# Fitting a minibinder to a fungal peptidylprolyl isomerase

A tryptophan, accompanied by tyrosines and phenylalanines, gives this binding site its aromatic character. The target is a peptidylprolyl isomerase from Dikarya, possibly a single domain, and the binder is a 66-residue miniprotein. All structures and shifts in binding described here come from computation, not experiment.

Target sequence: MRSFIPAVIISLAAFAVAKEEAPTDLHIETTFMPEDCKVKAKAGDKIKVHYTGTLFDTGVQFDSSIPRGNPLPLTLGVGQVIKGWDQGLLDMCVGEHRKLTIPAFLAYGERGAGGVIPPNAALVFTTELVSLDSKSPSSDEL

Starting binder: EDLYDSIRERIREFKKEVGEDEEMKEALEEFEEELEKIESGELKDENPFDLLILFNVLVKEYKENQ

Folding the sequences together gives this model.
């Protein structure tokens, strides 16, 4: 009578195996590097980035700056954004594109974000550094 | 222009777009209040990018229902 249960289990297992496992640490992949990179983003820099964010588990897009046409301004490395961004955008060249795969603890953790991002969700961001306004060199510190 | 100013300006512009929709105006005022609490440090474990994401979803849903 239960000789067909193995076939059902195999089908469920095949579905589960096709799903990528959530990342355990920040993964940074450069998807485009400009030929000329004279200045790289560092902590304290004012940057503008284009981004598209999707849930890792589902691929559902929850936000993007691209349709709005205006890159997001932020100060890097000061906690204005999720930790995965403050870490994953360091050393970007103007014009560089990155794919950031961010574990939940470097994003929104167990809390999530207002039902848009569920608890313990890993995130994927594609990013482009549009502009970089580095702090003045040490001359202001004399 | 920093991120807080960018978010504040976007909320202000969207408030003009929604006009006399009282429920939406109340929601946008709550976003402004939350942003101020994050900016002042009253909400220490929050960041403004989280709020921006929720605001962007609200705008999208509003425009889709027009």
């Amino acid at each position: 009578m239960r000789s067909f249960i193995p076939a059902v289990i195999i089908s469920l297992a095949a579905f589960a195996v096709a799903k990528e496992e959530a990342p355990t640490d920040l993964h940074i992949e450069t998807t485009f590097m400009p030929e000329d990179c004279k200045v790289k983003a560092k902590a304290g820099d004012k940057i503008k980035v284009h981004y598209t964010g999707t849930l890792f588990d589902t691929g559902v897009q929850f936000d993007s700056s691209i349709p709005r046409g205006n890159p997001l301004p932020l100060t890097l490395g000061v906690g204005q954004v999720i930790k995965g961004w403050d870490q994953g955008l360091l050393d970007m060249c103007v014009g560089e594109h990155r794919k950031l795969t961010i574990p939940a603890f470097l994003a929104y953790g167990e809390r999530g974000a207002g039902g848009v991002i569920p608890p313990n969700a890993a995130l994927v961001f594609t990013t482009e550094l549009v502009s970089l306004d580095s702090k003045s060199p040490s001359s202001d510190e004399l | 222009e920093d991120l807080y100013d960018s978010i504040r300006e976007r909320i202000r512009e969207f408030k003009k777009e929604v006009g006399e929709d009282e429920e939406m105006k109340e929601a946008l005022e709550e976003f402004e209040e939350e942003l101020e609490k994050i900016e002042s440090g009253e909400l220490k474990d929050e960041n403004p990018f989280d709020l921006l994401i929720l605001f962007n979803v609200l705008v999208k849903e509003y425009k889709e229902n027009q």

The binder's third helix sets Phe49 against the target's Trp85, with Ile53 against Phe62 and Tyr108. Its first helix lies along the target's Leu72, Pro73 and Leu74. Each mutant is made from, and compared with, the best design so far. Changes are always in the binder.

## 1. Positions 3 and 48

With methionine in place of Leu3 and aspartate in place of Pro48, predicted binding is much weaker. Methionine keeps the target's Leu72 and Gln80 but loses Leu74. Aspartate still meets Gln80, though it lacks the ring that may brace the start of the third helix. Either change could be responsible.

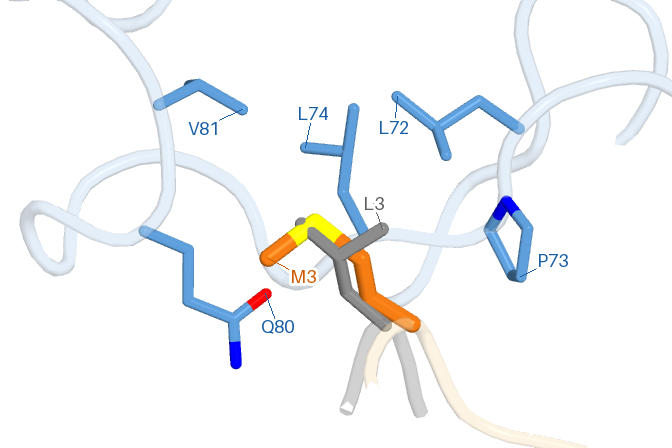
Methionine in place of Leu3 near the target's Leu72, Leu74 and Gln80, with the old side chain gray, the new one orange and target residues blue. Here and below, any dashes link polar atoms that lie close in one sampled model; a bond that most other predictions lack is treated as absent in the text.

## 2. Positions 48, 52 and 54

This mutant has asparagine in place of both Pro48 and Leu52, and phenylalanine in place of Leu54. Predicted binding is far weaker. Asn52 trades nonpolar contact with the target's Leu72 for hydrogen bonds to Tyr51 and Asp63. Asn48 retains the target's Gln80, but Phe54 finds no lasting partner, and binder residues 3 and 47 lose contacts. The new hydrogen bonds apparently cannot offset the combined losses.

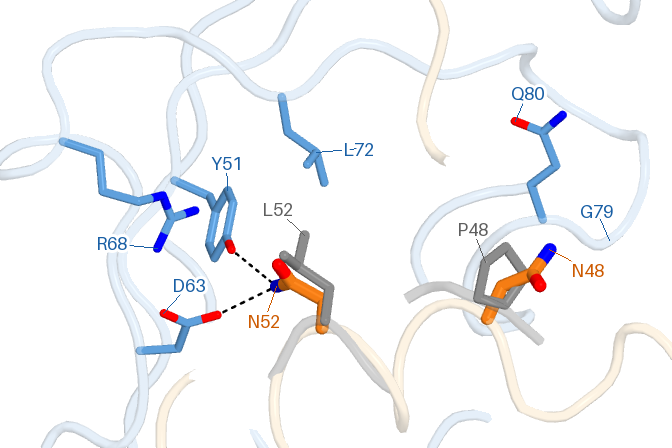
Asparagine in place of Leu52 and Pro48, with the target's Tyr51, Asp63, Leu72 and Gln80.

## 3. Position 3

Isoleucine in place of Leu3 makes predicted binding stronger. Both isomers touch the target's Leu72, Leu74 and Gln80, so the contacts alone do not explain the gain; isoleucine's shape may simply fit this largely nonpolar patch better. Ile3 is carried forward.

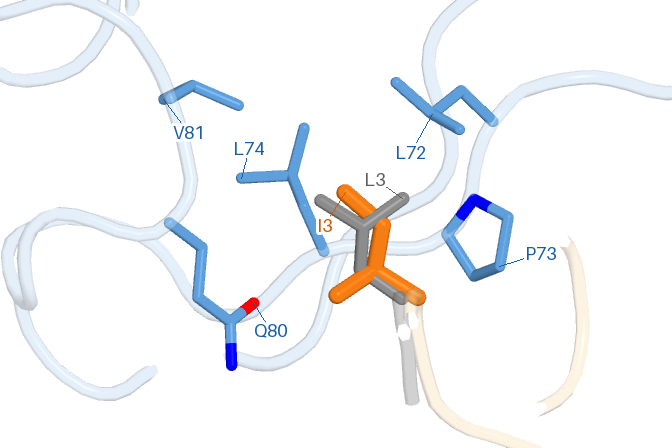
Isoleucine in place of Leu3, beside the target's Leu72, Leu74 and Gln80.

## 4. Positions 3 and 48

Tyrosine in place of Ile3, with histidine in place of Pro48, gives weaker predicted binding. Tyrosine keeps the same partners and adds a hydrogen bond to the backbone of the target's Gln80, while histidine leaves Gln80 and only grazes Lys83. The binder shifts, gaining some contacts but separating its Phe49 from the target's Tyr51. The bulkier pair may seat the helices less well.

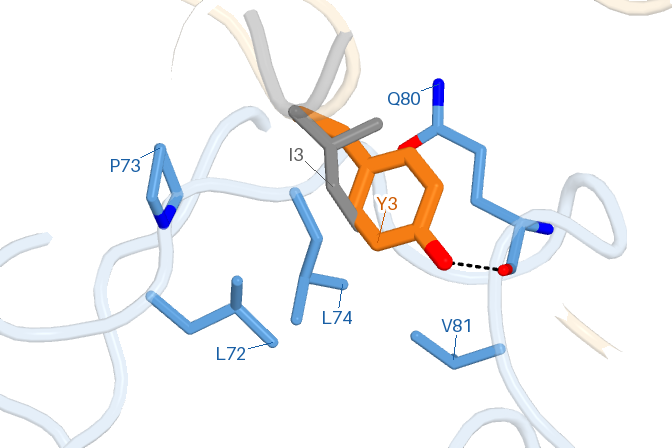
Tyrosine in place of Ile3, beside the target's Leu72, Leu74 and Gln80.

## 5. Position 50

Glutamate in place of Asp50 leaves predicted binding about the same. The longer acid gives up a hydrogen bond to the target's Tyr108, still rests against it, and reaches Ala113 and a salt bridge with Arg111. The exchange seems roughly even, and Asp50 stays for now.

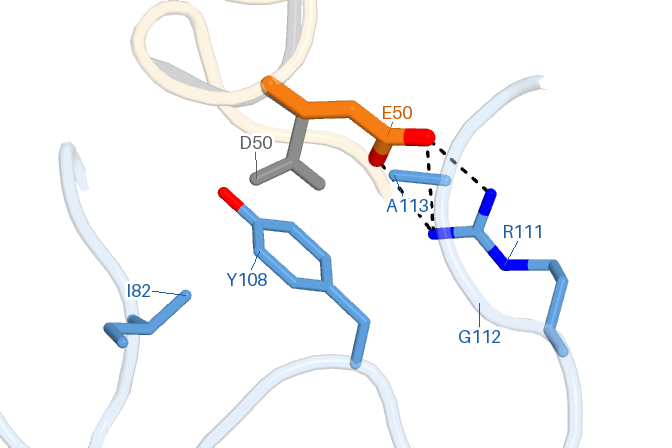
Glutamate in place of Asp50, with the target's Tyr108, Arg111 and Ala113.

## 6. Positions 49 and 54

With isoleucine in place of Phe49 and methionine in place of Leu54, predicted binding becomes much weaker. Phenylalanine touches the target's Tyr51, Leu72, Val81, Trp85 and Phe125, and its backbone hydrogen-bonds to that of Gln80. Isoleucine retains only Val81, and the binder's Asp50 loses its hydrogen bond too. Residue 54 merely moves from the target's Ala113 to Gly114, so the poorly filled pocket is the likelier cause.

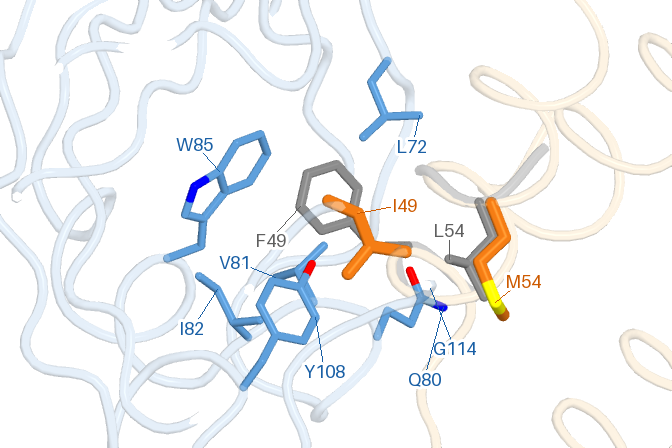
Isoleucine in place of Phe49 and methionine in place of Leu54, with the target's Val81, Trp85 and Gly114.

## 7. Positions 52 and 56

Valine in place of Leu52 and tyrosine in place of Asn56 together make predicted binding weaker. Valine still reaches the target's Leu72, but tyrosine lies against Arg68, giving up asparagine's hydrogen bond to Asp63. The binder's Ile3 and Arg10 also lose contacts. The missing polar bond may matter, though neither change is tested alone.

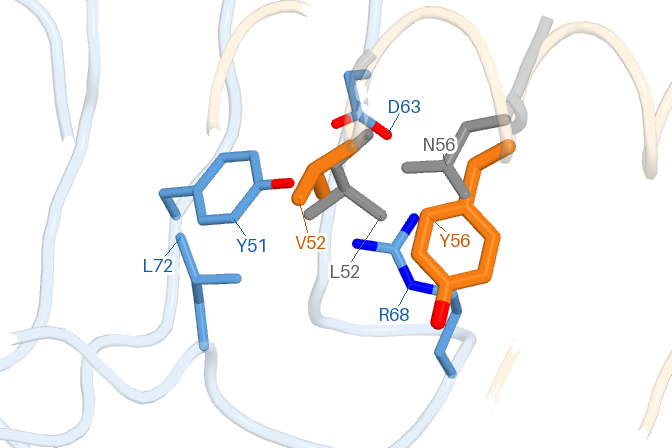
Tyrosine in place of Asn56 and valine in place of Leu52, with the target's Asp63, Arg68 and Leu72.

## 8. Positions 52 and 54

Here phenylalanine stands in place of Leu52 and tryptophan in place of Leu54. Predicted binding is essentially unchanged. Phe52 keeps the target's Leu72 and adds Arg68, which the binder's Arg10 no longer touches. Trp54 covers the target's Gly114 as well as Ala113. There seems to be room for both rings but no net reward, and the leucines remain.

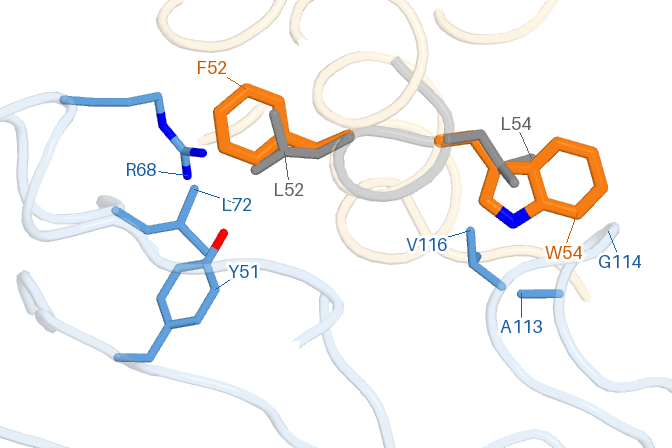
Phenylalanine in place of Leu52 and tryptophan in place of Leu54, with the target's Arg68, Leu72, Ala113 and Gly114.

## 9. Positions 2 and 6

Threonine in place of Asp2 and histidine in place of Ser6 yield stronger predicted binding. Residue 2 only brushes the target's Pro73, before and after. Serine touches Pro73 alone, whereas the histidine ring spreads across Asn70, Leu72 and Pro73. That broader coverage is a plausible explanation, although threonine may contribute. Both changes are kept.

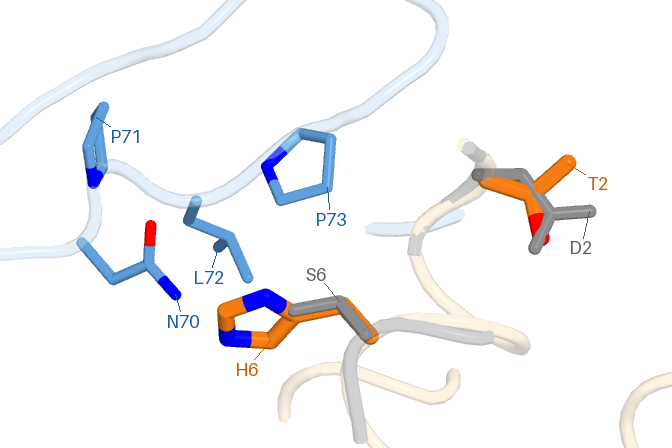
Histidine in place of Ser6 and threonine in place of Asp2, with the target's Asn70, Leu72 and Pro73.

## 10. Position 10

With lysine in place of Arg10, predicted binding is weaker. Both side chains lie against the target's Arg68 despite sharing its positive charge, so the contacts offer no clear explanation. Perhaps arginine's flat guanidinium group stacks against another arginine in a way lysine cannot.

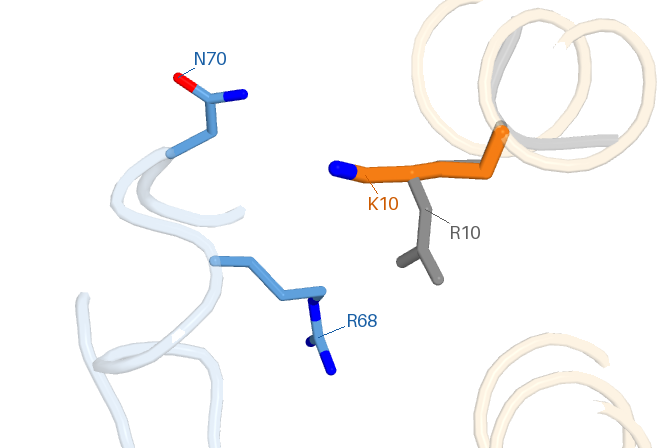
Lysine in place of Arg10, near the target's Arg68 and Asn70.

## 11. Positions 48 and 56

Glycine in place of Pro48, combined with leucine in place of Asn56, makes predicted binding far weaker. Glycine loses the target's Gln80, and leucine touches Asp63 without being able to hydrogen-bond to it. The binder's Arg10 gains a salt bridge to that aspartate, but Ile3 slips off the target's Leu74. A looser helix start and a greasy group beside a charge could both be costly.

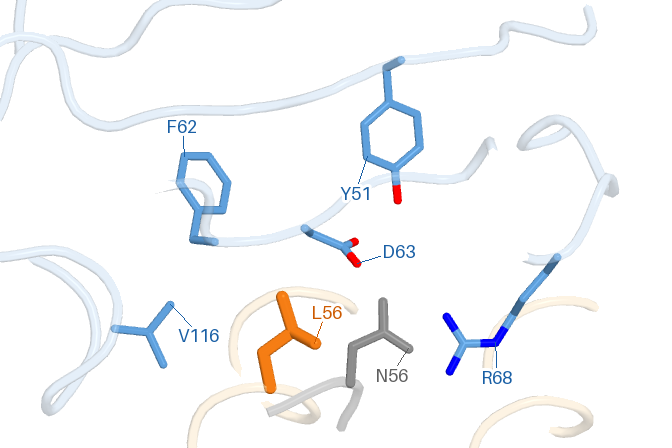
Leucine in place of Asn56, with the target's Phe62, Asp63 and Arg68.

## 12. Positions 45 and 47

This mutant carries glutamate in place of Asp45 and phenylalanine in place of Asn47. Its predicted binding is weaker. Residue 45 loses a faint contact with the target's Arg111. Phenylalanine keeps Gln80 but exchanges Val81 for Gly79, suggesting that the ring sits poorly against the nonpolar part of this target loop.

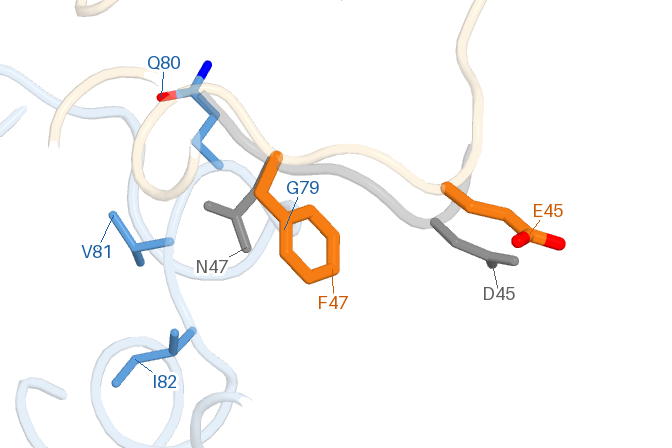
Phenylalanine in place of Asn47 and glutamate in place of Asp45, with the target's Gly79, Gln80 and Val81.

## 13. Positions 47, 50 and 60

Isoleucine in place of Asn47, glutamate in place of Asp50 and arginine in place of Lys60 make predicted binding stronger. Ile47 keeps the target's Gln80 and Val81 and adds Ile82. Glu50 again pairs with the target's Arg111, while Arg60 just skims Phe62. Since glutamate alone made little difference, the added nonpolar contact at 47 is the likeliest source, though it is not isolated. All three changes enter the best design so far.

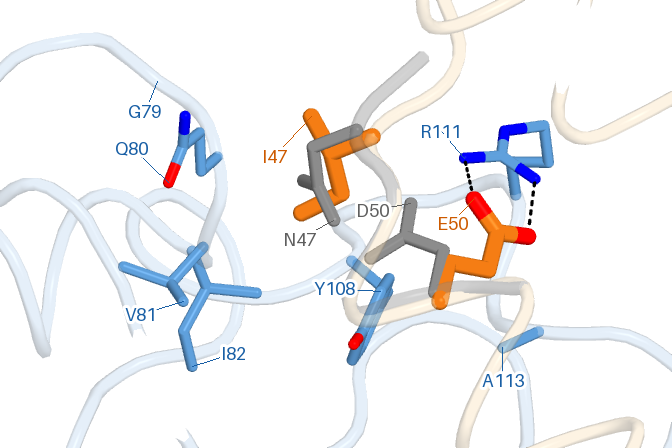
Isoleucine in place of Asn47 and glutamate in place of Asp50, with the target's Val81, Ile82, Tyr108 and Arg111.

## 14. Positions 23 and 45

With arginine in place of Glu23 and threonine in place of Asp45, predicted binding hardly moves. Residue 23, on the second helix, has no steady partner in either form, and residue 45 remains at the fringe of the target's Arg111. Both seem too peripheral to matter much, and neither change is kept.

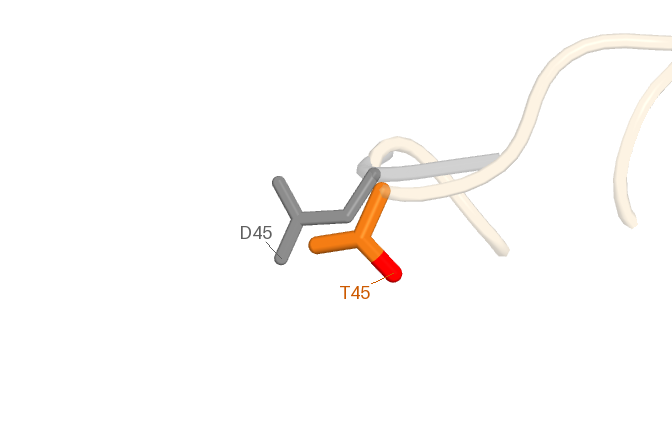
Threonine in place of Asp45, with no target residue near enough to be drawn.

## 15. Position 54

Isoleucine in place of Leu54 makes little difference to predicted binding. Leucine lightly touches the target's Ala113, Gly114 and Val116, while isoleucine settles on Gly114, and the binder's Arg10 loses its packing against the target's Arg68. This edge position appears tolerant. Leu54 stays.

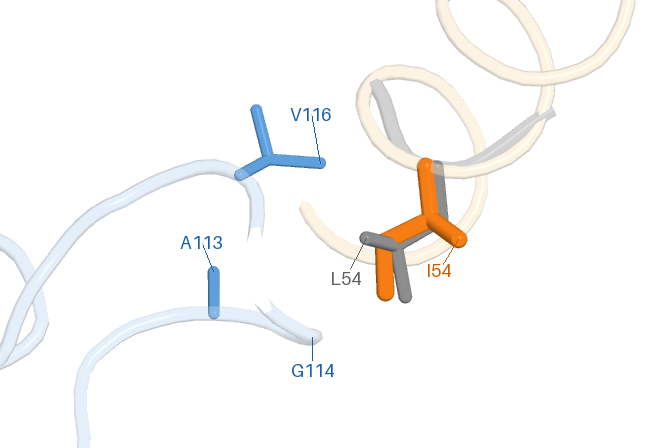
Isoleucine in place of Leu54, with the target's Ala113, Gly114 and Val116.

## 16. Positions 3 and 50

Valine in place of Ile3 and tryptophan in place of Glu50 give much weaker predicted binding. The shorter valine loses the target's Leu72, despite a new backbone hydrogen bond with Pro73. Tryptophan lies against the target's Tyr108, Arg111 and Ala113 and hydrogen-bonds to the backbone of Gly112, but forfeits the salt bridge. Lost packing at 3 or excess bulk at 50 could be responsible.

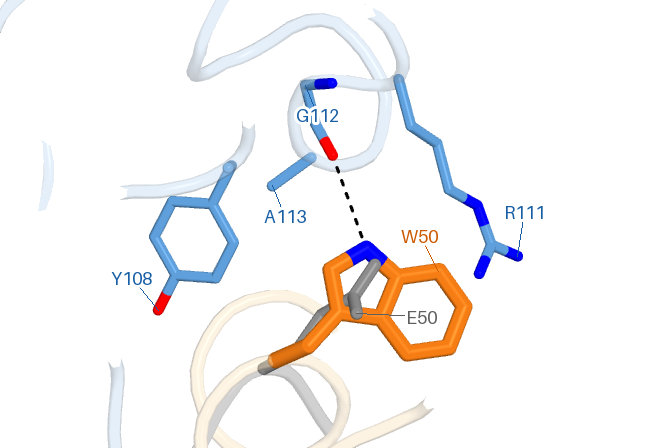
Tryptophan in place of Glu50, with the target's Tyr108, Arg111, Gly112 and Ala113.

## 17. Positions 49 and 50

With leucine in place of Phe49 and glycine in place of Glu50, predicted binding is about the same. Leucine loses the target's Tyr51, Leu72 and Phe125 but, unlike isoleucine earlier, keeps Trp85 and the backbone bond to Gln80, as well as Val81. Glycine gives up the salt bridge, yet its backbone hydrogen-bonds to the target's Tyr108. New contacts from the binder's Ile47 and Leu54 may compensate. Neither change is adopted.

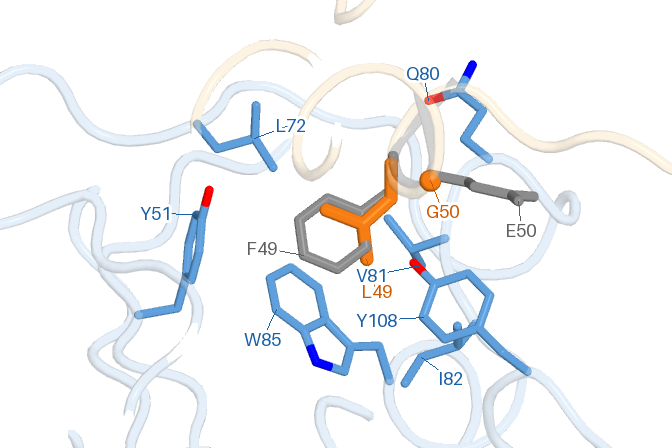
Leucine in place of Phe49 and glycine in place of Glu50, with the target's Val81, Trp85 and Tyr108.

## What this target wants

The overall best is mutant 13, carrying Thr2, Ile3, His6, Ile47, Glu50 and Arg60. Its predicted binding is far stronger than the starting binder's, and its interface is modelled with confidence.

Final binder: ETIYDHIRERIREFKKEVGEDEEMKEALEEFEEELEKIESGELKDEIPFELLILFNVLVREYKENQ

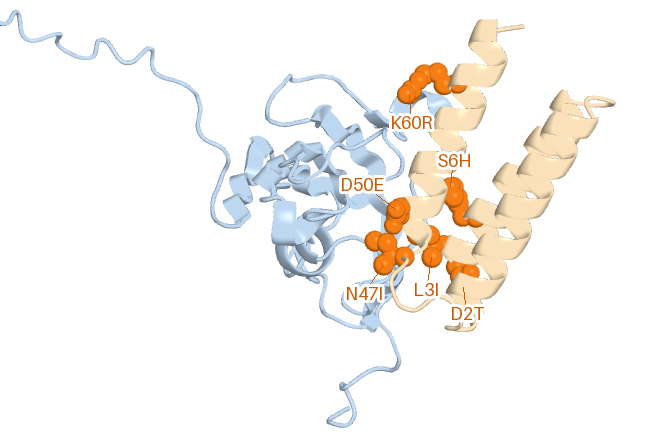
The final complex, with the target pale blue, the binder pale orange and side chains that differ from the start as orange spheres.

The predictions favor a hydrophobic side chain at binder position 49 that reaches the target's Trp85 while keeping the backbone bond to Gln80. Phenylalanine makes the broadest contact, and leucine is tolerated alongside Gly50. Around this anchor, the favored designs have isoleucine at 3 against the target's Leu72 and Leu74, histidine at 6 over Pro73, and isoleucine at 47 against Val81 and Ile82. Binder position 52 suits a sizeable nonpolar group, and the unvaried Ile53 and Val57 extend the hydrophobic face.

Among the binder's polar positions, the predictions prefer arginine to lysine at 10, accept either acid at 50, and favor keeping Asn56 bonded to the target's Asp63. Positions 23, 45 and 54 offer little gain. Every mutant that replaces Pro48 or Asn56 has weaker predicted binding, as do those with Ile49 or Trp50. These always come with other changes, so they are best avoided without being individually proven harmful. New hydrogen bonds alone are a poor guide, since several appear in mutants that lose nonpolar packing and are predicted to bind more weakly.